# Designing an antibody Fv against a cold-shock protein

The target was a cold-shock protein: MATGKVKWFNPDKGYGFITGDDGKDYFVHHSEIQVQGFRSLSEGQTVEFDPERGDKGPKAVRVRITA

The starting Fv, with its heavy (H:) and light (L:) chains each numbered sequentially: VH: QVQLVQSGAEVKKPGSSVKVSCKASGGTFRNFLISWVRQAPGQGLEWMGWILPGYGLTNYAQKFQGRVIITADESSNTAYMELNSLKSEDTAVYYCAKDRNNYDPDIKPSSDNFLDIWGQGTMVTVSS VL: DIVLTQTPLSLPVSLGDQASISCRSSQSIVNVRGITQLHWYLQKPGQSPKLLIYKVSNRASGVPDRFSGSGSGTDFTLKISRVEAEDLGVYFCSQLSFGGIVTFGAGTKLELK

Modelled complex:
């Protein structure tokens, strides 16, 4: 489990990036956002997430808004 | 100056598949968002889906779900659209088009979400 | 899915005429941040479509000021104050909704009488 802040999120396309507290940028898709209703993020929100690595780079899964 | 160059015209039989390519030059291909749009002769435009090459993420129009496969190859800067189980109604010009916005983490996207750069189109004819 | 209805489907004009094209959406297309992703493309014969107007009323680069877009909610209009020969072709409205899902109107053919 990691924490970070939403760097930006495109509400039309449903993806964006989270800057982790480790300084890395993590790709986030709206399907990974754990909220009821419309799955979106806003710049500057504080989030918890599970970091994943792959040959496509870092991504955030199971993303939860905390502030 | 991003350019999109598509593969040549194809003639196909009903029941077969077609795979159209779209090679990008300029810019950073993995950061593009590439849509596929088709146009039957004398008809309007029909969006089929998009791909985000850097993450292989796709979204398909409901009409084409289960028949279309959009892929990308970062090593060749090429996106592909494969349409299966072809029918005569699939006869059309197939375009690839790049969205104005990219997914570069260092560049906040604008609210300008439109199809900016278009390929030249690929005619696919499905006939018996 | 969001349906865009364009009227008229064919618009015969004389050069110098004012032209007006309507695009009506089946539902509101304002996104969660208050942005209306309603665009107009022009397709000239034998060419790929090109962006003309974006986000209702913004002219794309190089588009002359005789083109204007307006509207809100579900009703949108493209106007040409003085039609020139280079304006002939098919005009499509389009919308982008959540998930980057794009739909187009059926098109309006602007042609000489």
């Amino acid at each position: 489990m990691a924490t970070g802040k939403v760097k930006w999120f495109n509400p039309d396309k449903g993806y964006g990036f989270i800057t982790g507290d480790d300084g890395k940028d993590y790709f986030v898709h709206h399907s990974e956002i754990q909220v009821q209703g419309f799955r979106s993020l806003s710049e500057g929100q504080t989030v918890e997430f599970d970091p994943e690595r792959g040959d496509k780079g870092p991504k955030a899964v199971r993303v939860r808004i905390t502030a | 100056q991003v350019q999109l160059v598509q593969s040549g015209a194809e003639v196909k039989k009903p029941g077969s598949s077609v795979k159209v390519s779209c090679k990008a030059s300029g810019g950073t291909f993995r950061n593009f968002l590439i849509s596929w749009v088709r146009q039957a002769p004398g008809q309007g435009l029909e969006w089929m889906g998009w791909i985000l090459p850097g993450y292989g993420l796709t979204n398909y129009a409901q009409k084409f779900q289960g028949r279309v496969i959009i892929t990308a190859d970062e090593s060749s800067n090429t996106a592909y659209m494969e349409l299966n189980s072809l029918k005569s109604e699939d006869t059309a010009v197939y375009y690839c088009a790049k969205d104005r916005n990219n997914y570069d983490p260092d560049i906040k996207p604008s609210s300008d979400n439109f199809l900016d750069i278009w390929g030249q189109g690929t005619m696919v004819t499905v006939s018996s | 899915d969001i349906v865009l209805t364009q009227t008229p489907l064919s618009l015969p004009v004389s050069l110098g005429d004012q032209a007006s094209i309507s695009c009506r959406s089946s539902q509101s297309i304002v996104n969660v941040r208050g942005i209306t992703q309603l665009h107009w493309y022009l397709q000239k014969p034998g060419q790929s479509p090109k962006l003309l107007i974006y986000k209702v009323s913004n002219r794309a680069s190089g588009v002359p000021d005789r083109f204007s877009g307006s509207g809100s909610g579900t009703d949108f209009t493209l106007k040409i104050s003085r039609v020139e020969a280079e304006d002939l072709g098919v005009y499509f409205c389009s919308q982008l909704s959540f998930g980057g899902i794009v739909t187009f109107g059926a098109g309006t053919k602007l042609e000489l009488k």

All structures and binding changes described here were predicted by computer, and none was measured in the lab.

Round 1. The sequence containing H:L57T and H:N113T was predicted to bind about as tightly as the starting design. In CDR-H2, H:Leu57 had rested against the target's His29, whereas the threonine lay against its Phe27 (residues without a prefix are always the target's). In CDR-H3, H:Asn113 had hydrogen-bonded to Asn10 and Asp12, while its replacement touched Asp12 and bonded to Lys13. Elsewhere, H:Pro109 reached Asn10, and L:Arg33 lost a hydrogen bond to the Leu41 backbone. Gains and losses may simply have cancelled. The starting design remained the template, the best sequence so far and the basis for the next round.

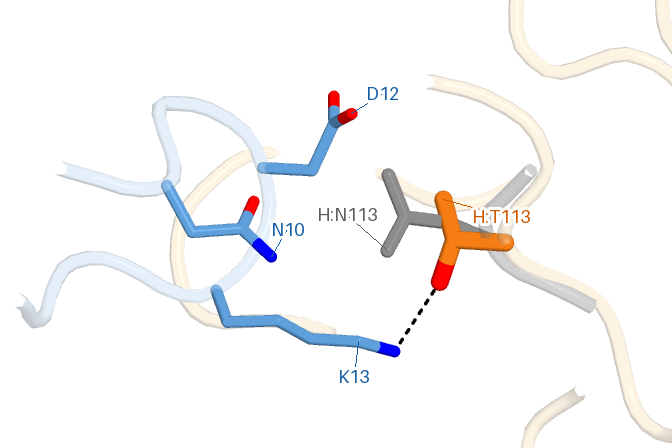
H:N113T beside the target's Asn10, Asp12 and Lys13, with the old side chain in gray, the new one in orange and target residues in blue. In every panel, a dashed line is a polar contact in that particular model; the description keeps to bonds found in a majority of the models.

Round 2. When H:D99Q was applied to the template, predicted binding went down. H:Asp99, in CDR-H3, had formed a salt bridge with Lys13. Glutamine still touched that lysine but had no charge to pair with it, and the hydrogen bond from H:Asn113 to Asn10 disappeared too. Since this substitution was made alone, it suggested that Lys13 wanted an acidic partner here. The template kept its aspartate.

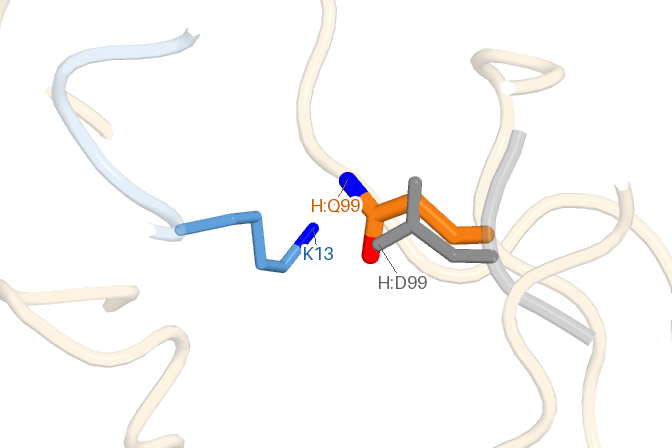
H:D99Q next to the target's Lys13.

Round 3. Swapping in H:G54D, H:P109T and L:N31S left a weaker predicted binder. In CDR-L1, L:Asn31 had hydrogen-bonded to Asp12, which the shorter serine only grazed. The threonine at H:109 made no lasting contact with the target, and H:54 stayed at the fringe of Lys56. New hydrogen bonds to Tyr15 and Lys13 appeared, but the salt bridge from framework residue H:Glu74 to Lys56 was lost, along with the contact of H:Tyr103 with Tyr15 and the backbone bond from H:Pro105 to Lys7. No single substitution could be blamed, and none was kept.

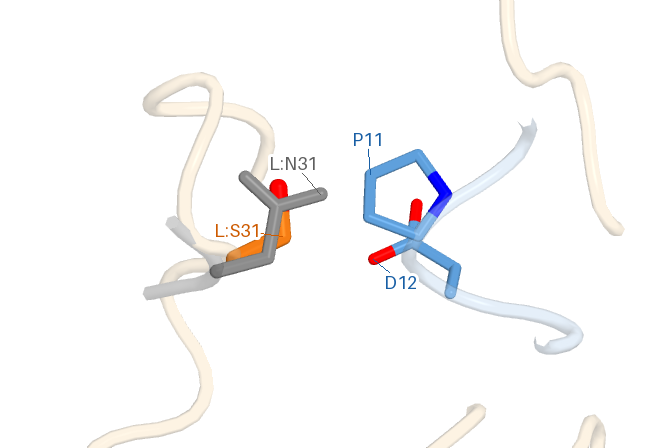
L:N31S with the target's Pro11 and Asp12.

Round 4. Modelled binding after H:L33E and L:G100Y was stronger. In CDR-H1, H:Leu33 had leaned on Lys13 and Tyr15; glutamate stayed against Lys13 and added a salt bridge to it. In CDR-L3, L:Gly100 had offered a backbone hydrogen bond to Asp12. Tyrosine gave that up but spread across Asp12, Lys13, Gly14, His30 and Phe38. Its neighbours L:Phe98 and L:Gly99 lost their links to His30 and Asp12, respectively, while H:Trp50 gained Tyr15 and H:Leu57 gained Phe27. Either the new charge pair or the broad aromatic contact could have outweighed the losses. Both substitutions entered the template.

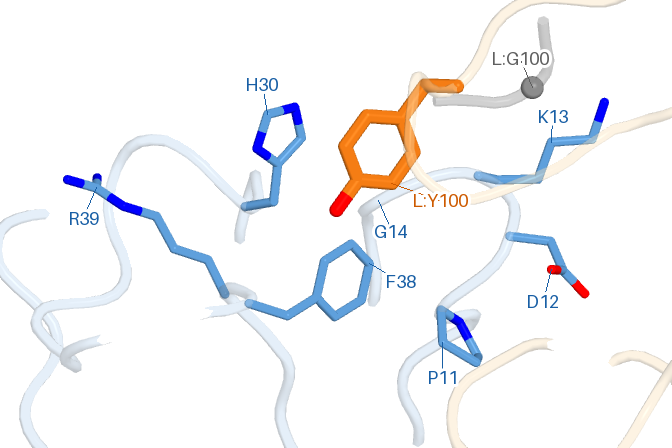
L:G100Y among the target's Pro11, Asp12, Lys13, Gly14, His30, Phe38 and Arg39.

Round 5. The sequence containing L:V32I was expected to bind with roughly unchanged tightness. Valine and isoleucine both sat against Pro11 and Phe38. This nonpolar patch apparently accepted either branched side chain, and the extra carbon found no new partner. The template kept valine.

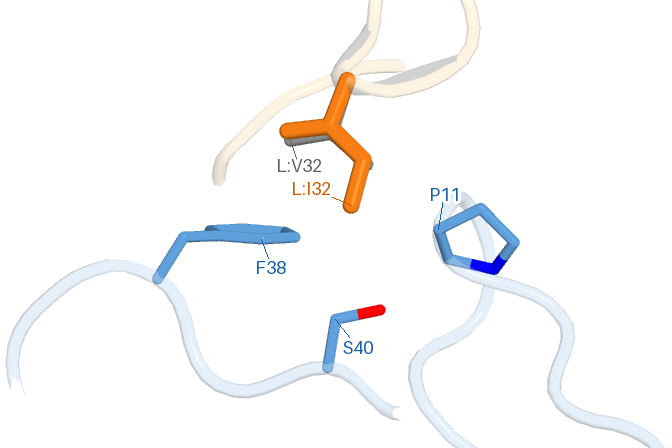
L:V32I near the target's Pro11, Phe38 and Ser40.

Round 6. With H:N31F applied, computed binding went up. Neither asparagine nor phenylalanine at this CDR-H1 position touched the target consistently, so the contacts did not explain the gain. An indirect effect on the loop's shape was possible but unproven. H:Phe31 was carried forward.

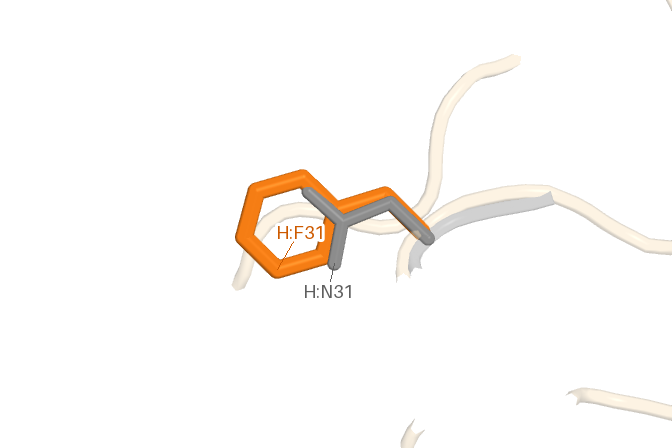
H:N31F, with no target residue close enough to be drawn.

Round 7. Swapping in H:F31N, L:R33Y and L:Y100G weakened predicted binding. Two of these undid earlier changes. H:31 again made no lasting contact, and glycine at L:100 traded the tyrosine's wide footprint for the old backbone bond to Asp12, with L:Phe98 and L:Gly99 recovering their former contacts. In CDR-L1, L:Arg33 had hydrogen-bonded to the backbone of Phe9 and Leu41, whereas tyrosine retained only the contact with Pro11. Any of the three could have contributed, and the template stayed as it was.

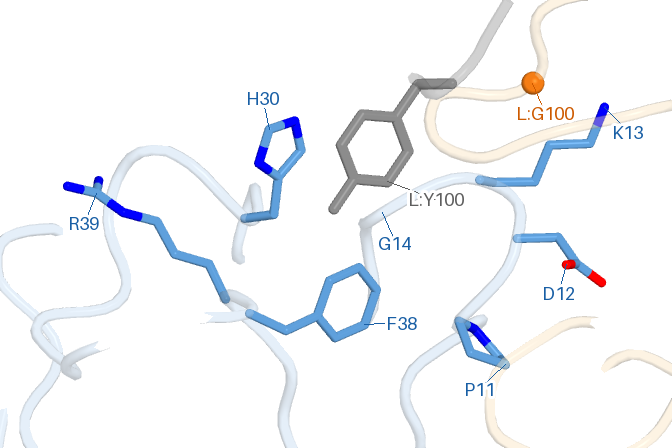
L:Y100G among the target's Pro11, Asp12, Lys13, Gly14, His30, Phe38 and Arg39.

Round 8. Binding after H:P53Y, H:I107F and L:L96V was predicted to be weaker. H:Pro53 had only skimmed Lys56, while tyrosine lay against it and formed a hydrogen bond. H:Arg30 also reached that lysine's backbone, but the H:Glu74 salt bridge was lost. H:107 remained marginal to Trp8. In CDR-L3, shortening L:Leu96 to valine preserved contact with Lys13 but not with Asp12. The new hydrogen bonds may have been poor compensation for the lost charge pair and packing. All three were dropped.

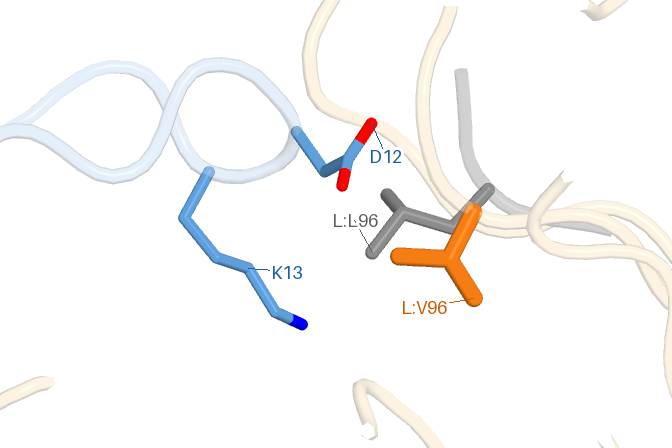
L:L96V beside the target's Asp12 and Lys13.

Round 9. The sequence containing H:P53A, H:Y55L and H:Y103I was predicted to bind more tightly. Alanine at H:53 gave up a marginal contact with Lys56. In CDR-H2, H:Tyr55 had covered Phe17 and Phe27, while leucine touched only Phe27. In CDR-H3, H:Tyr103 had met Trp8 and Tyr15, while isoleucine met only Tyr15. H:Lys108 also left Trp8. The shrinking contacts did not account for the gain, although smaller aliphatic side chains may have fitted this aromatic surface more comfortably. All three joined the template.

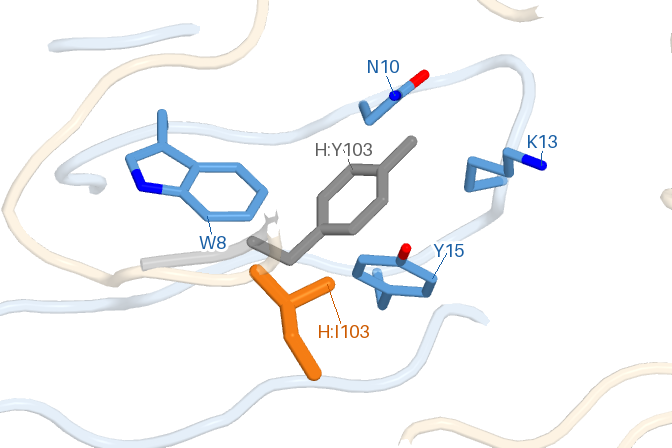
H:Y103I with the target's Trp8, Asn10, Lys13 and Tyr15.

Round 10. When H:P105E, H:N113R and L:L96F were applied, modelled binding fell sharply. H:Pro105, in CDR-H3, had nestled against Phe17 and Asp25 and made backbone hydrogen bonds to Lys7 and Trp8. Glutamate lost the Lys7 bond and put a negative charge near Asp25. Arginine at H:113 lost the bond to Asn10 and put a positive charge near Lys13. Phenylalanine at L:96 touched the same residues as leucine. Contacts with the target's aromatic rings were reshuffled, and the H:Glu74 salt bridge broke. Repulsion between like charges was a plausible cause, and nothing was retained.

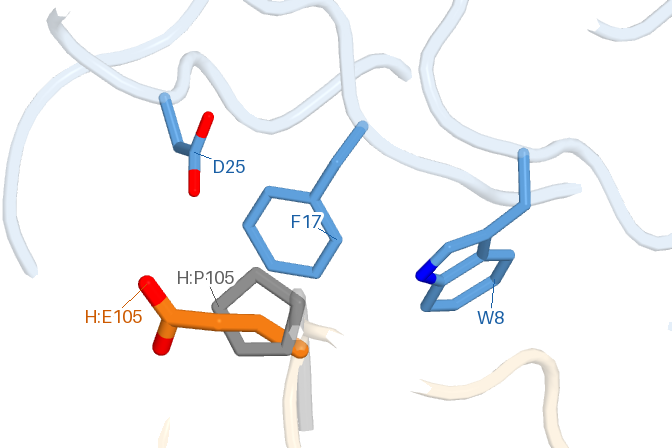
H:P105E near the target's Trp8, Phe17 and Asp25.

Round 11. Swapping in L:N31R gave a weaker predicted binder. L:Asn31 had touched and hydrogen-bonded to Asp12. Arginine formed a salt bridge with it and bonded to the Pro11 backbone, but L:Val32 came away from Pro11 and Phe38, and L:Arg33 lost its bond to Phe9. The long side chain seemed to win its charge pair by unsettling the rest of CDR-L1. Asparagine stayed.

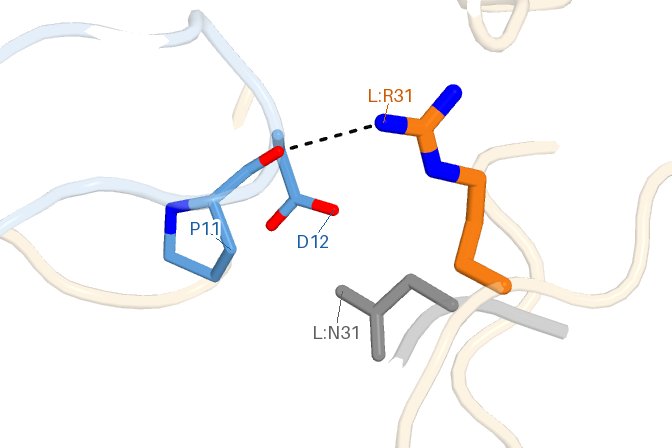
L:N31R with the target's Pro11 and Asp12.

Round 12. Computed binding after H:L55Y was weaker. Restoring the tyrosine added Phe17 to the existing contact with Phe27. Farther away, H:Asn113 gained a hydrogen bond to Asp12 and L:Asn31 stopped resting against it. These shifts offered no clear explanation, but the reversal isolated one part of round 9 and showed that leucine was preferred in this template. It was kept.

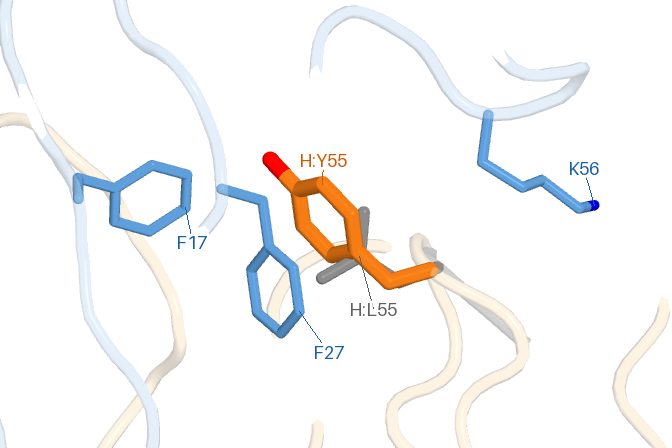
H:L55Y near the target's Phe17, Phe27 and Lys56.

Round 13. The sequence containing H:E33T and H:G54R was expected to bind more loosely. H:Glu33 had held a salt bridge to Lys13 and a hydrogen bond to Tyr15, and threonine hardly reached either. Arginine at H:54 found Phe17, but the H:Glu74 salt bridge and a backbone bond from H:Asp104 to Trp8 were lost. Removing an acid beside Lys13 probably hurt, as in round 2, though the arginine could have shared the blame. Neither was adopted.

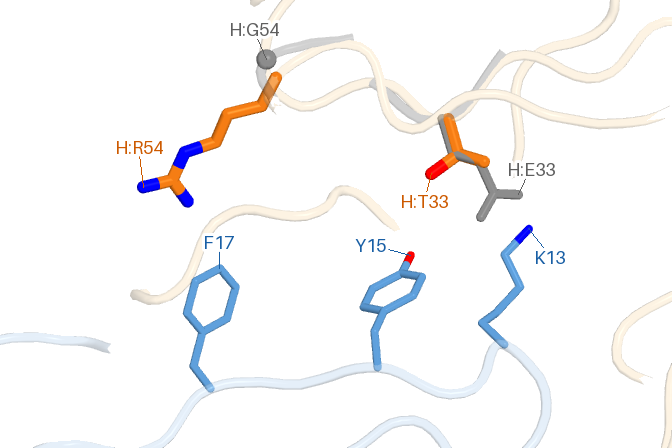
H:E33T and H:G54R with the target's Lys13, Tyr15 and Phe17.

Round 14. With H:G54R, H:D99R and H:P105L applied, predicted binding dropped steeply. The complex could not be modelled reliably, so the new contacts were unknown. In the template, H:Gly54 had bordered Lys56, H:Asp99 had paired with Lys13, and H:Pro105 had bonded to Lys7 and Trp8. Reversing the charge beside Lys13 and removing the proline's rigidity were both reasonable suspects. The template was unchanged.

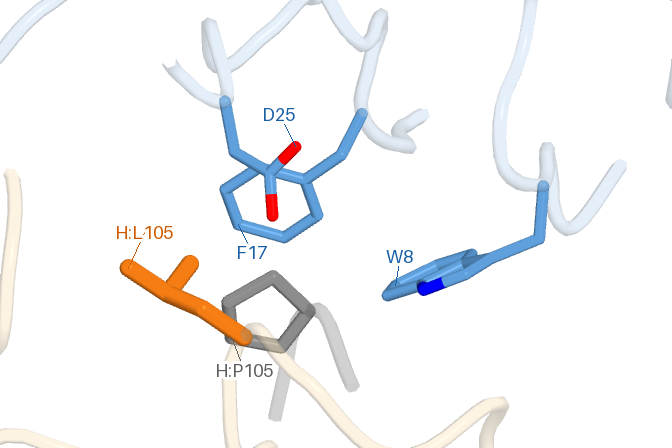
H:P105L near the target's Trp8, Phe17 and Asp25.

Round 15. Swapping in H:K108Y, H:P109M and L:R33L lowered predicted affinity. H:Lys108, in CDR-H3, had formed a salt bridge with Glu43, which tyrosine merely brushed. Methionine at H:109 preserved the contact with Trp8, although H:Asp104 lost its backbone bond there. Leucine at L:33 still touched Pro11 but had no side-chain donors for the backbone of Phe9 and Leu41. The lost polar interactions likely mattered, and the substitutions were discarded.

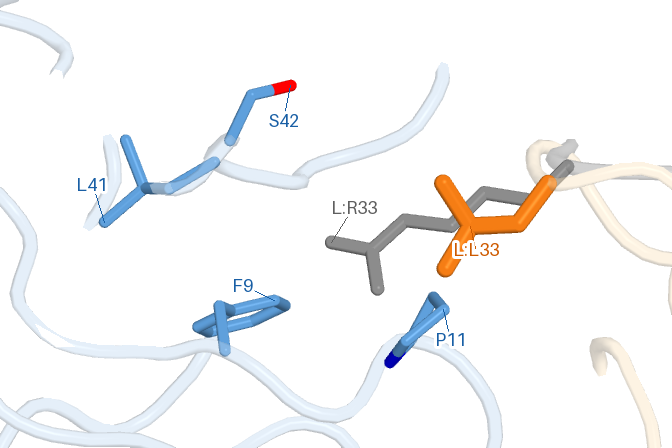
L:R33L with the target's Phe9, Pro11, Leu41 and Ser42.

The best design was the template from round 9, carrying H:N31F, H:L33E, H:P53A, H:Y55L, H:Y103I and L:G100Y. It was predicted to bind far better than the start, with a confidently modelled interface.

Its sequence was: VH: QVQLVQSGAEVKKPGSSVKVSCKASGGTFRFFEISWVRQAPGQGLEWMGWILAGLGLTNYAQKFQGRVIITADESSNTAYMELNSLKSEDTAVYYCAKDRNNIDPDIKPSSDNFLDIWGQGTMVTVSS VL: DIVLTQTPLSLPVSLGDQASISCRSSQSIVNVRGITQLHWYLQKPGQSPKLLIYKVSNRASGVPDRFSGSGSGTDFTLKISRVEAEDLGVYFCSQLSFGYIVTFGAGTKLELK

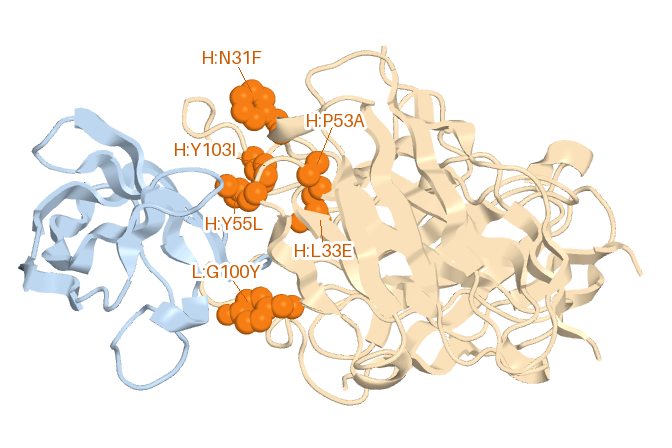
The whole final complex, with the target in pale blue, the binder in pale orange and the side chains that differ from the start as orange spheres.

The predictions favored surrounding the target's Asn10 to Lys13 stretch with matched partners: acids at H:99 and H:33 for Lys13, and asparagines at L:31 and H:113 for Asp12 and Asn10. Tyrosine at L:100 extended this patch to His30 and Phe38, valine or isoleucine suited L:32, and L:Arg33 reached the target's backbone. Against the aromatic face of Trp8, Tyr15, Phe17 and Phe27, the best design placed compact nonpolar residues, including H:Leu55, H:Ile103 and H:Pro105. It also kept salt bridges from H:Glu74 to Lys56, H:Asp106 to Lys7 and H:Lys108 to Glu43. H:Phe31 was favored without a visible reason.

The predictions argued against neutralizing H:Asp99, lengthening L:Asn31 to arginine or returning H:55 to tyrosine, each tested alone. Less directly, they discouraged positive charge beside Lys13, further negative charge beside Asp25, and replacing H:Pro105 or L:Arg33. New contacts were most worth pursuing where they left the neighbouring ones intact.